# Side-chain requirements of a minibinder against terephthalate 1,2-dioxygenase

The target was terephthalate 1,2-dioxygenase from Alphaproteobacteria.

Target sequence: MDERAVRLGVQELIGLYAEIIDEDRLEEWPDLFADPCRYQIISRSNHEAGLRQGVMYAATRGMLLDRVFTLRQANLYEPHRYRHVVGPYRFKSIDGNTAIVHTHFITARIMHSGETSLFATGRYLDEIDISGSDYKFCERIVVIDSDQIDTLLAIPL

Starting binder sequence: RIKVDISQIPTKDPNTVSAEIEINGKKFTKSRKVISGDYYATILEKVEVDGKKVLVLVDIFKDEDGELDHTVQVNN

Predicted starting complex, target first:
């Protein structure tokens, strides 16, 4: 196994994820995932308690597609963009076709008015299929540090 | 402040998810065709509660035990 190639491929996937979200290319977001998959946003306290509740959950690529379709139906929420800053990822294990990777992140939110605020901080807990030429998330758990988001989390983190 | 309860209503059409949404004691029924053919769905709706518009986002899914579960967000 060429660890340098795996590290580069993981870096490309993590960077592409943030780019796709931040550039409002949400139609490309489900393609970053295997099928089936797990995408979840959960607070740190709920995650540490082993609770299954979160603010967003998907178990299939179809659910991710449905989320994007829903977000594109009329502007039901106040328009905004994210800007991700992702930290160095940390490899936790590599097992044949699977990499376990943890990454820190900070997300700013930019409202249509131009108001910019620190929106979320946390980490990604990733399981990545590295068997193909394009790496795919089998799992991405978004653990947010705050127990509260003071607005609806429409666009995925 | 706002209490939201969601339950899935059984349907005969596997491509449709119906849910009963209760917000502060007021009940709504929403049906949504699942794009992927899955029973899971995302519902994003504006509802009025006590003269205030509230945006509700609901994800409906089966958990690891195969039981129906959901997540709910509201815009306060």
């Amino acid at each position: 196994m060429d660890e340098r190639a795996v590290r580069l491929g993981v870096q490309e996937l993590i960077g592409l994820y943030a780019e796709i979200i931040d550039e409002d290319r949400l139609e490309e977001w489900p393609d970053l995932f295997a099928d089936p998959c797990r995408y979840q946003i959960i607070s740190r306290s709920n995650h540490e308690a082993g609770l299954r509740q979160g603010v967003m959950y998907a178990a299939t690529r179809g659910m991710l597609l449905d989320r994007v379709f829903t977000l594109r139906q009329a502007n039901l929420y106040e328009p905004h963009r994210y800007r991700h800053v992702v930290g160095p990822y940390r490899f936790k294990s590599i097992d044949g076709n699977t990499a376990i990777v943890h990454t820190h992140f900070i997300t700013a939110r930019i409202m249509h008015s131009g108001e910019t605020s620190l929106f979320a901080t946390g980490r990604y807990l990733d399981e990545i299929d590295i068997s193909g030429s394009d790496y795919k998330f089998c799992e991405r758990i978004v653990v947010i540090d705050s127990d509260q988001i003071d607005t609806l989390l429409a666009i995925p983190l | 402040r706002i209490k939201v309860d969601i339950s899935q209503i059984p349907t005969k059409d596997p491509n449709t998810v119906s849910a009963e949404i209760e917000i502060n004691g007021k009940k709504f029924t929403k049906s949504r065709k699942v794009i992927s053919g899955d029973y899971y769905a995302t519902i994003l709706e504006k509802v009025e509660v006590d003269g205030k518009k509230v945006l509700v986002l609901v994800d409906i899914f089966k958990d690891e035990d195969g039981e129906l579960d959901h997540t709910v967000q509201v815009n306060n």

All structures and binding effects described here were computed, and none was measured.

## The strands facing the target's helix and loops

The predicted outcome for F61L/T71R, relative to the starting design, was a wash. Binder F61 had rested against target Y57 and M63, whereas the smaller leucine met target Q53. The new arginine donated a hydrogen bond to the backbone of target G54, which threonine had only grazed. These changes may have offset each other, and the starting design was retained.

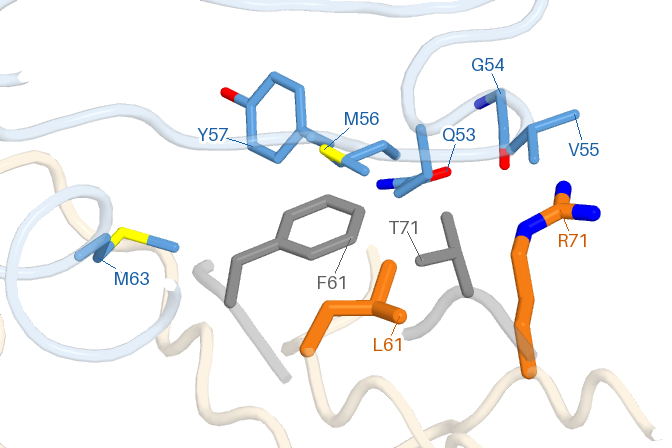
F61L/T71R near target Q53, G54, Y57 and M63, with old side chains in gray, new ones in orange and target residues in blue. In every panel, a dashed line is a polar contact in that particular model; the text counts only contacts that most of the models share.

R32N/K46W was likewise predicted to make little difference and was not kept. Binder R32 had formed a salt bridge with target D66 and contacted F69 and T70, but the short, neutral asparagine hardly reached D66. Tryptophan at binder position 46 lay against target Y77 instead of L76. The salt bridge thus seemed dispensable, or its loss was compensated.

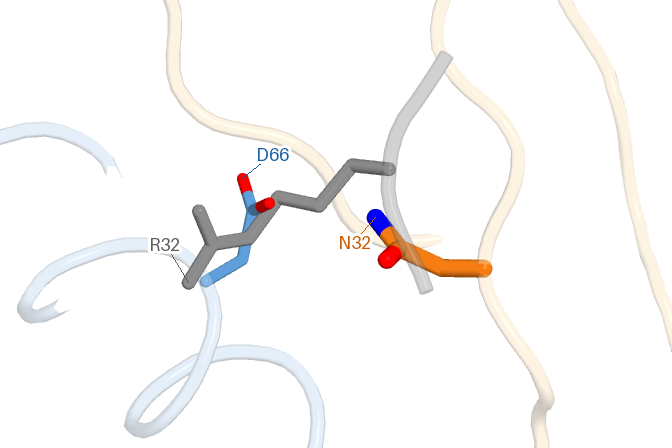
R32N beside target D66, with the old binder laid onto the new pose.

Bearing D38L/T42W/L57D/D63E, the binder was predicted to bind less strongly and was discarded. Binder D38 had hydrogen-bonded to target T60, T42 had lain against the helix at target R67 and T70, and L57 had met target R67 and L152. The variant could not be placed reliably, so crowding by tryptophan or burial of the new aspartate remained conjectures.

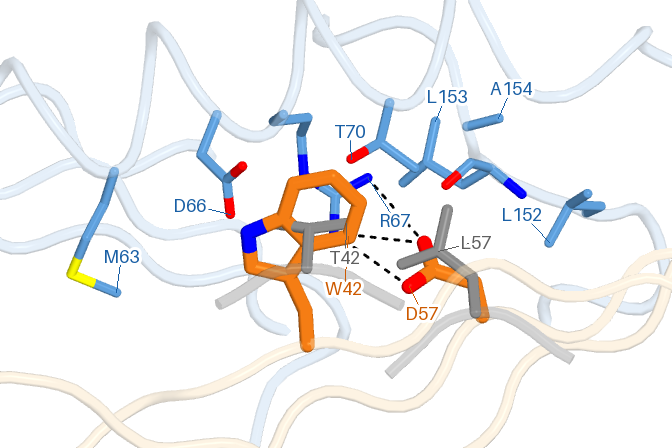
T42W/L57D among target D66, R67, T70 and L152.

With K33Q/D59N in place, the binder appeared in the model to underperform the starting design, which again stood. No dependable pose emerged. Binder K33 had only brushed target D66, whereas D59 had paired with target R67. Asparagine preserves the shape of aspartate without its charge, making the loss of that salt bridge the likelier explanation.

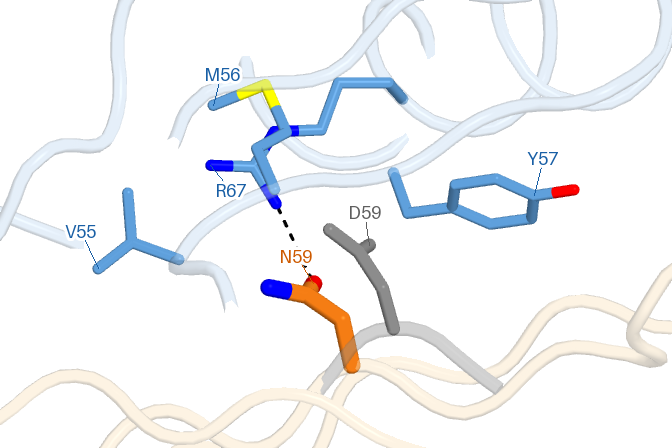
D59N beside target Y57 and R67.

## The hydrophobic patch around target L76 and L152

For A41G/L55K, the computed outcome was a gain, and this became the best design so far. Binder L55 had covered target L76, Y77 and L152, while lysine scarcely touched L152, and glycine at position 41 made no lasting contact. Binder V34 newly met target D66, and I35 moved from target F69 to L65. The contacts did not clearly explain the gain.

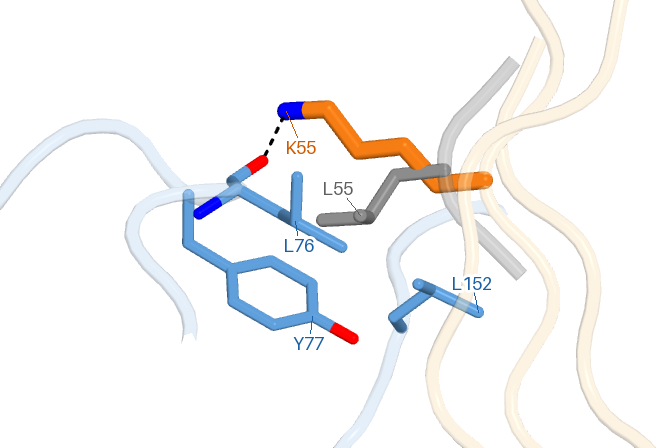
L55K near target L76, Y77 and L152.

L44V/L57Q was a probable impairment according to the prediction and was set aside. Binder L44 had rested on target L76, while L57 had no persistent contact in the best design so far. The shorter valine may have fallen short of the patch, although the variant's placement was too uncertain to show this.

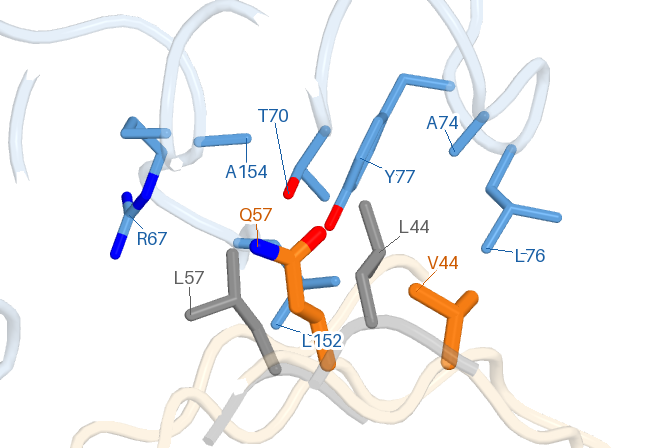
L44V/L57Q near target T70, L76 and L152, with the variant laid onto the earlier design's pose.

Carrying L44M/D59S, the binder was expected to hold the target less strongly and was not retained. Flexible methionine replaced the leucine that met target L76, and serine removed the charge that paired with target R67. No reliable complex was obtained, but this second setback on neutralising binder position 59 was consistent with a need for the salt bridge.

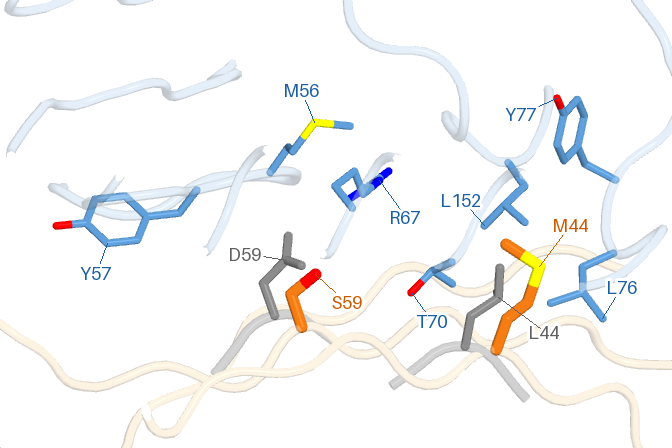
L44M/D59S near target R67, T70 and L76.

With V34E/T42Q, the modelled binder fell behind the best design so far and was dropped. Glutamine reached target T70 and L76, where threonine had only skimmed R67 and T70. However, binder position 34 lost its contact with target D66, and neighbouring I35 and S36 lost contacts with the helix. Repulsion between the new glutamate and target D66 may have displaced this loop.

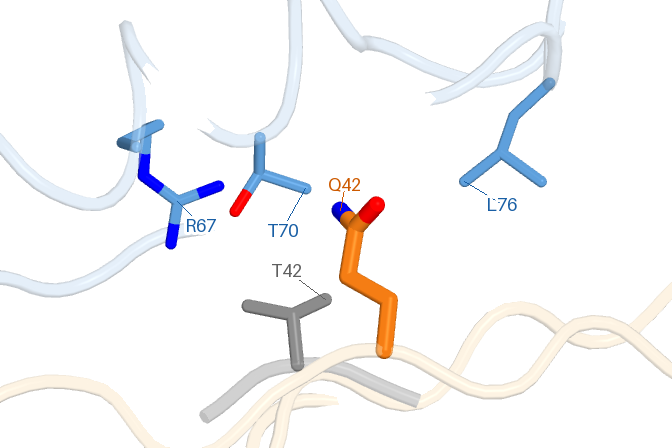
T42Q near target R67, T70 and L76, with the old binder laid onto the new pose.

## The sixth strand and the target's I149–A154 loop

The predicted result of V34S/Q73V/N75L was a large loss, and the design was rejected. Binder V34 had contacted target D66, Q73 had hydrogen-bonded to the backbone of target V55 and L153, and N75 had leaned on target L152. A valine side chain cannot form such hydrogen bonds, which offered one explanation, but no trustworthy pose was available to examine.

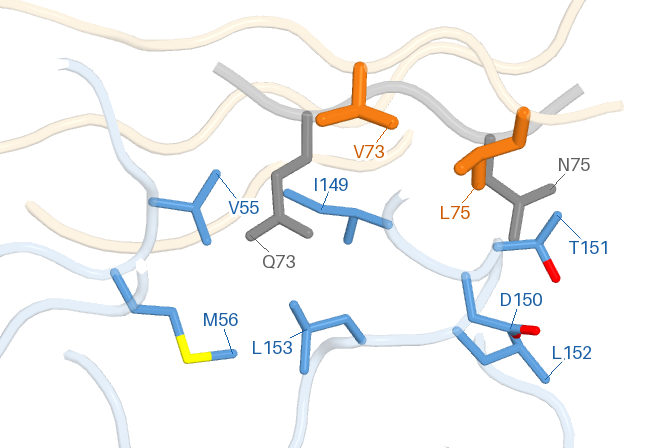
Q73V/N75L near target V55, L152 and L153.

I35V/N75K was predicted to be an improvement and became the best design so far. Where asparagine had met only target L152, the longer lysine extended along D150, T151 and L152 and hydrogen-bonded to the backbone of I149. Its positive charge plausibly suited the acidic D150. Valine kept the backbone hydrogen bond to target D66 and contacted F69 rather than L65. Binder D69 gained a salt bridge with target R52, while binder R32 lost its own with target D66.

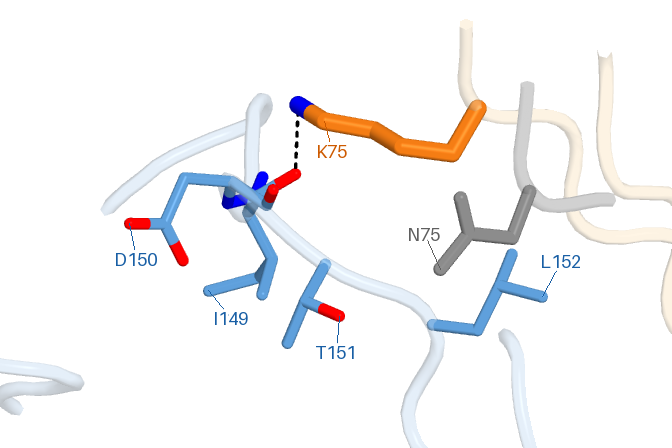
N75K along target I149, D150, T151 and L152.

Bearing L57I/K75N, the binder was computed to bind far less strongly and was discarded. Isoleucine preserved the leucine's contacts with target L152 and A154. Asparagine, by contrast, kept only target L152, giving up I149, D150 and T151, and the salt bridge to target R52 also disappeared. Losing the lysine seemed the main cause, although an effect of the branched isoleucine could not be excluded.

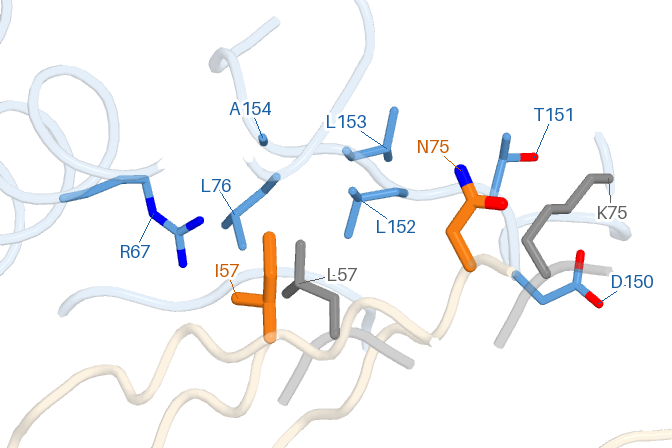
L57I/K75N near target D150, T151, L152 and A154.

With V35I/K55L/H70Y/K75N, the binder appeared by prediction to fall far short of the best design so far, which was retained. The restored isoleucine regained target L65, and the restored leucine regained target L76 and Y77, while the tyrosine only grazed target Q53. Position 75 again withdrew to target L152 alone. The recovered hydrophobic contacts apparently could not make up for that withdrawal.

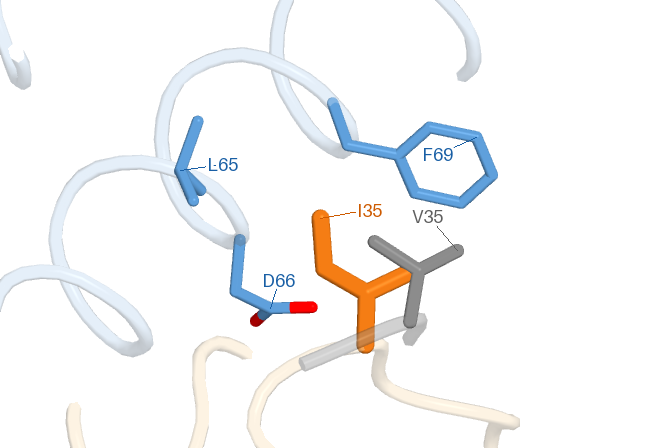
V35I beside target L65, D66 and F69.

## The target helix and its flanking surfaces

The computed outcome for Y40G/L44F/V58A was a gain, and all three substitutions were carried forward. Leucine at binder position 44 had met only target L76, but phenylalanine spread across T70, A74, L76, Y77 and L152. Glycine surrendered the tyrosine's contacts with target D66 and R67, and position 58 remained away from the target. A broad ring filling the hydrophobic patch was the most plausible source of the gain, though it was never tested alone.

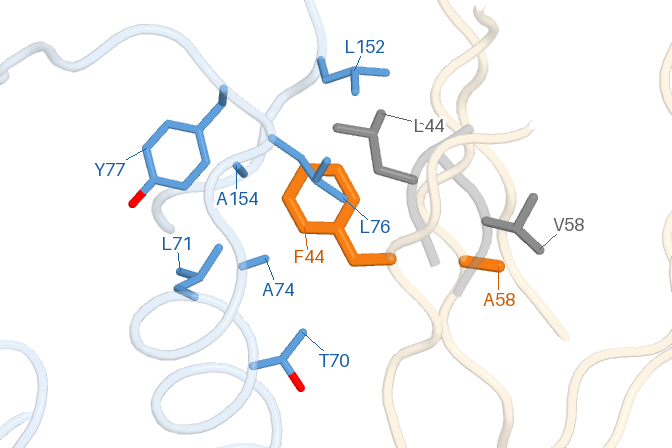
L44F/V58A near target T70, A74, L76, Y77 and L152.

V35N/G41M/T42Q/K46I was a probable severe impairment in the model and was not adopted. Polar asparagine lost the valine's hold on target L65, D66 and F69. Glutamine touched target R67 but lacked the backbone hydrogen bond to D66, isoleucine lost target L76, and methionine merely brushed target M63. Binder V34 and S36 also lost contacts, suggesting that the loop had come away from the helix.

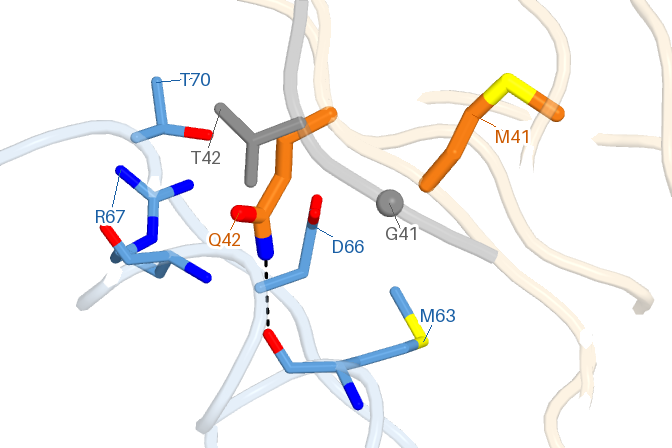
G41M/T42Q near target M63, D66, R67 and T70.

Bearing S7K/D38A/Y39Q/V74A, the binder was predicted to bind more strongly and became the best design so far. Binder D38 had hydrogen-bonded to target T60. Alanine kept a link to T60 through the backbone and also settled against target G62 and M63, which binder S36 left. A small, uncharged residue may have fitted the start of the helix more closely. The other three positions made little or no contact, and their contributions were unresolved.

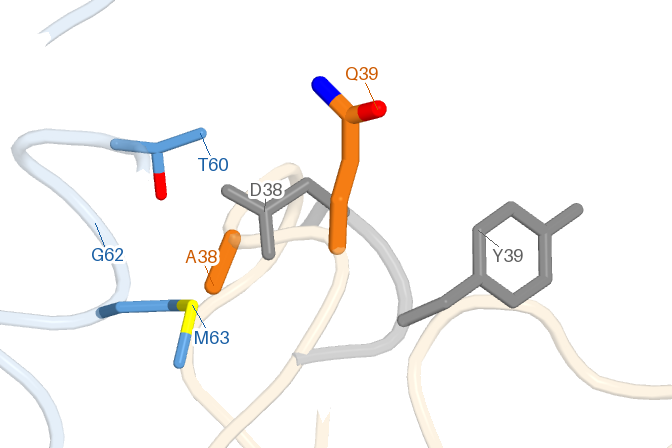
D38A/Y39Q beside target T60, G62 and M63.

With D59E/T71L in place, the modelled binder underperformed the best design so far and was set aside. Glutamate kept the salt bridge with target R67 and the hydrogen bond to the Y57 backbone, and added contact with M56. Leucine extended the threonine's contacts with target G54–M56 to Y57, while binder Q73 ceased to rest against target V55. The contacts gave no clear reason for the loss, though the larger residues may have crowded this strand.

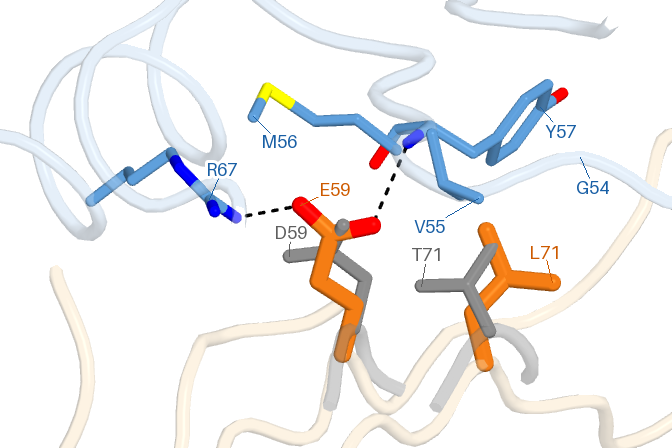
D59E/T71L against target G54, V55, M56, Y57 and R67.

For V35A/F44I/L57E, the predicted outcome was a large loss, and the design was not kept. Alanine no longer reached target F69. Isoleucine retained target T70 and L76 but lost the ring's contacts with L71, Y77 and L152. Glutamate exchanged contact with target A154 for a salt bridge with R67, which apparently did not compensate for the reduced hydrophobic coverage.

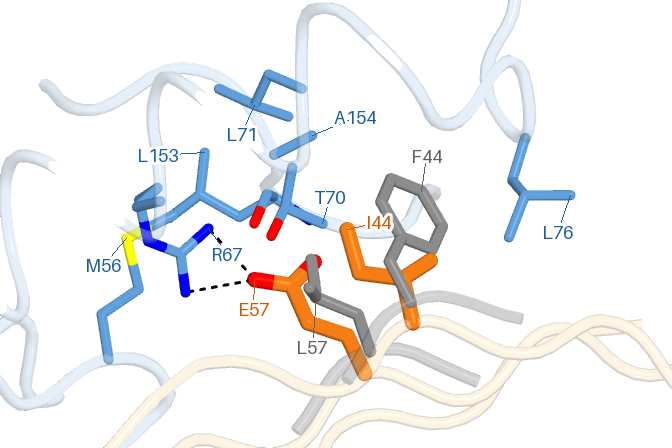
F44I/L57E near target R67, T70, L71, L76 and A154.

R32W/L57F/F61M/K75L was predicted to impair binding greatly and was rejected. Tryptophan lost the salt bridge with target D66, and methionine kept target Y57 but not M63. Phenylalanine met target R67, T70 and L71 instead of A154, while leucine at binder position 75 left target D150–L152 for L76 and A154. The whole binder shifted, perhaps to accommodate the new ring, and binder V34 and V35 lost contacts with the helix.

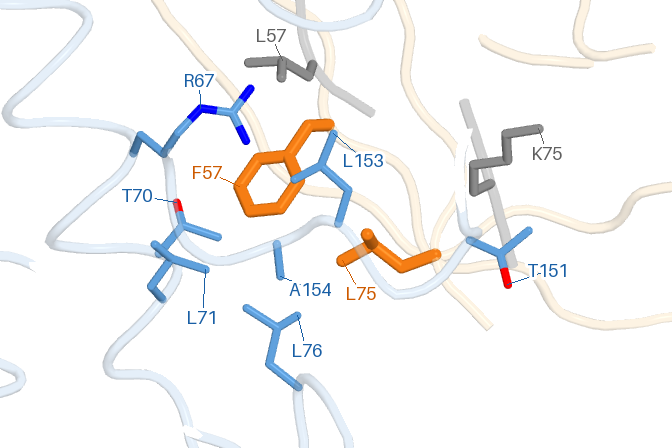
L57F/K75L near target R67, T70, L71, L76 and A154, with the old binder laid onto the new pose.

## Requirements of the interface

The best design overall combined S7K/I35V/D38A/Y39Q/Y40G/A41G/L44F/L55K/V58A/V74A/N75K. It was predicted to bind far better than the starting design, with a confidently modelled interface.

Final binder sequence: RIKVDIKQIPTKDPNTVSAEIEINGKKFTKSRKVVSGAQGGTIFEKVEVDGKKVKVLADIFKDEDGELDHTVQAKN

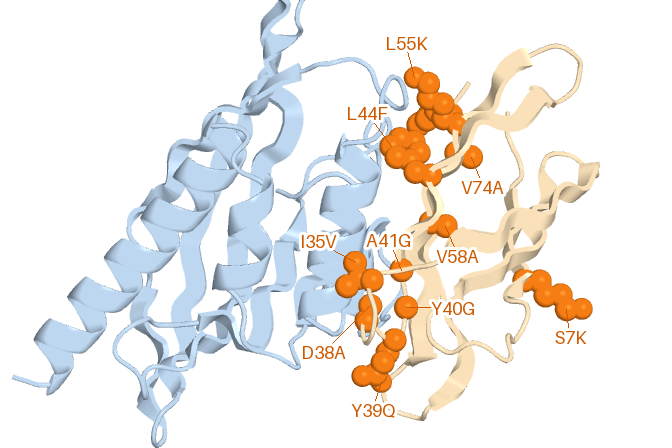
The final complex, with the target in pale blue, the binder in pale orange and side chains that differ from the start as orange spheres.

Because substitutions were always made in groups, the preferences of individual positions remained inferences. The predictions favored an aromatic ring at binder position 44, covering the patch around target L76, Y77 and L152, and lysine at position 75, lying along target D150–L152. They also favored aspartate at position 59 opposite target R67, glutamine at 73 to bond with the backbone of target V55 and L153, and leucine at 57. Along the target helix, modest side chains fared best: valine at binder positions 34 and 35, alanine at 38 and threonine at 42.

The predictions argued against polar residues at binder positions 34 and 35, larger ones at 42, and neutralising or lengthening D59. Every replacement of binder L57, F44 or K75 also occurred in a design predicted to be weaker. The salt bridge from binder R32 seemed more expendable, and added contacts alone did not ensure stronger predicted binding.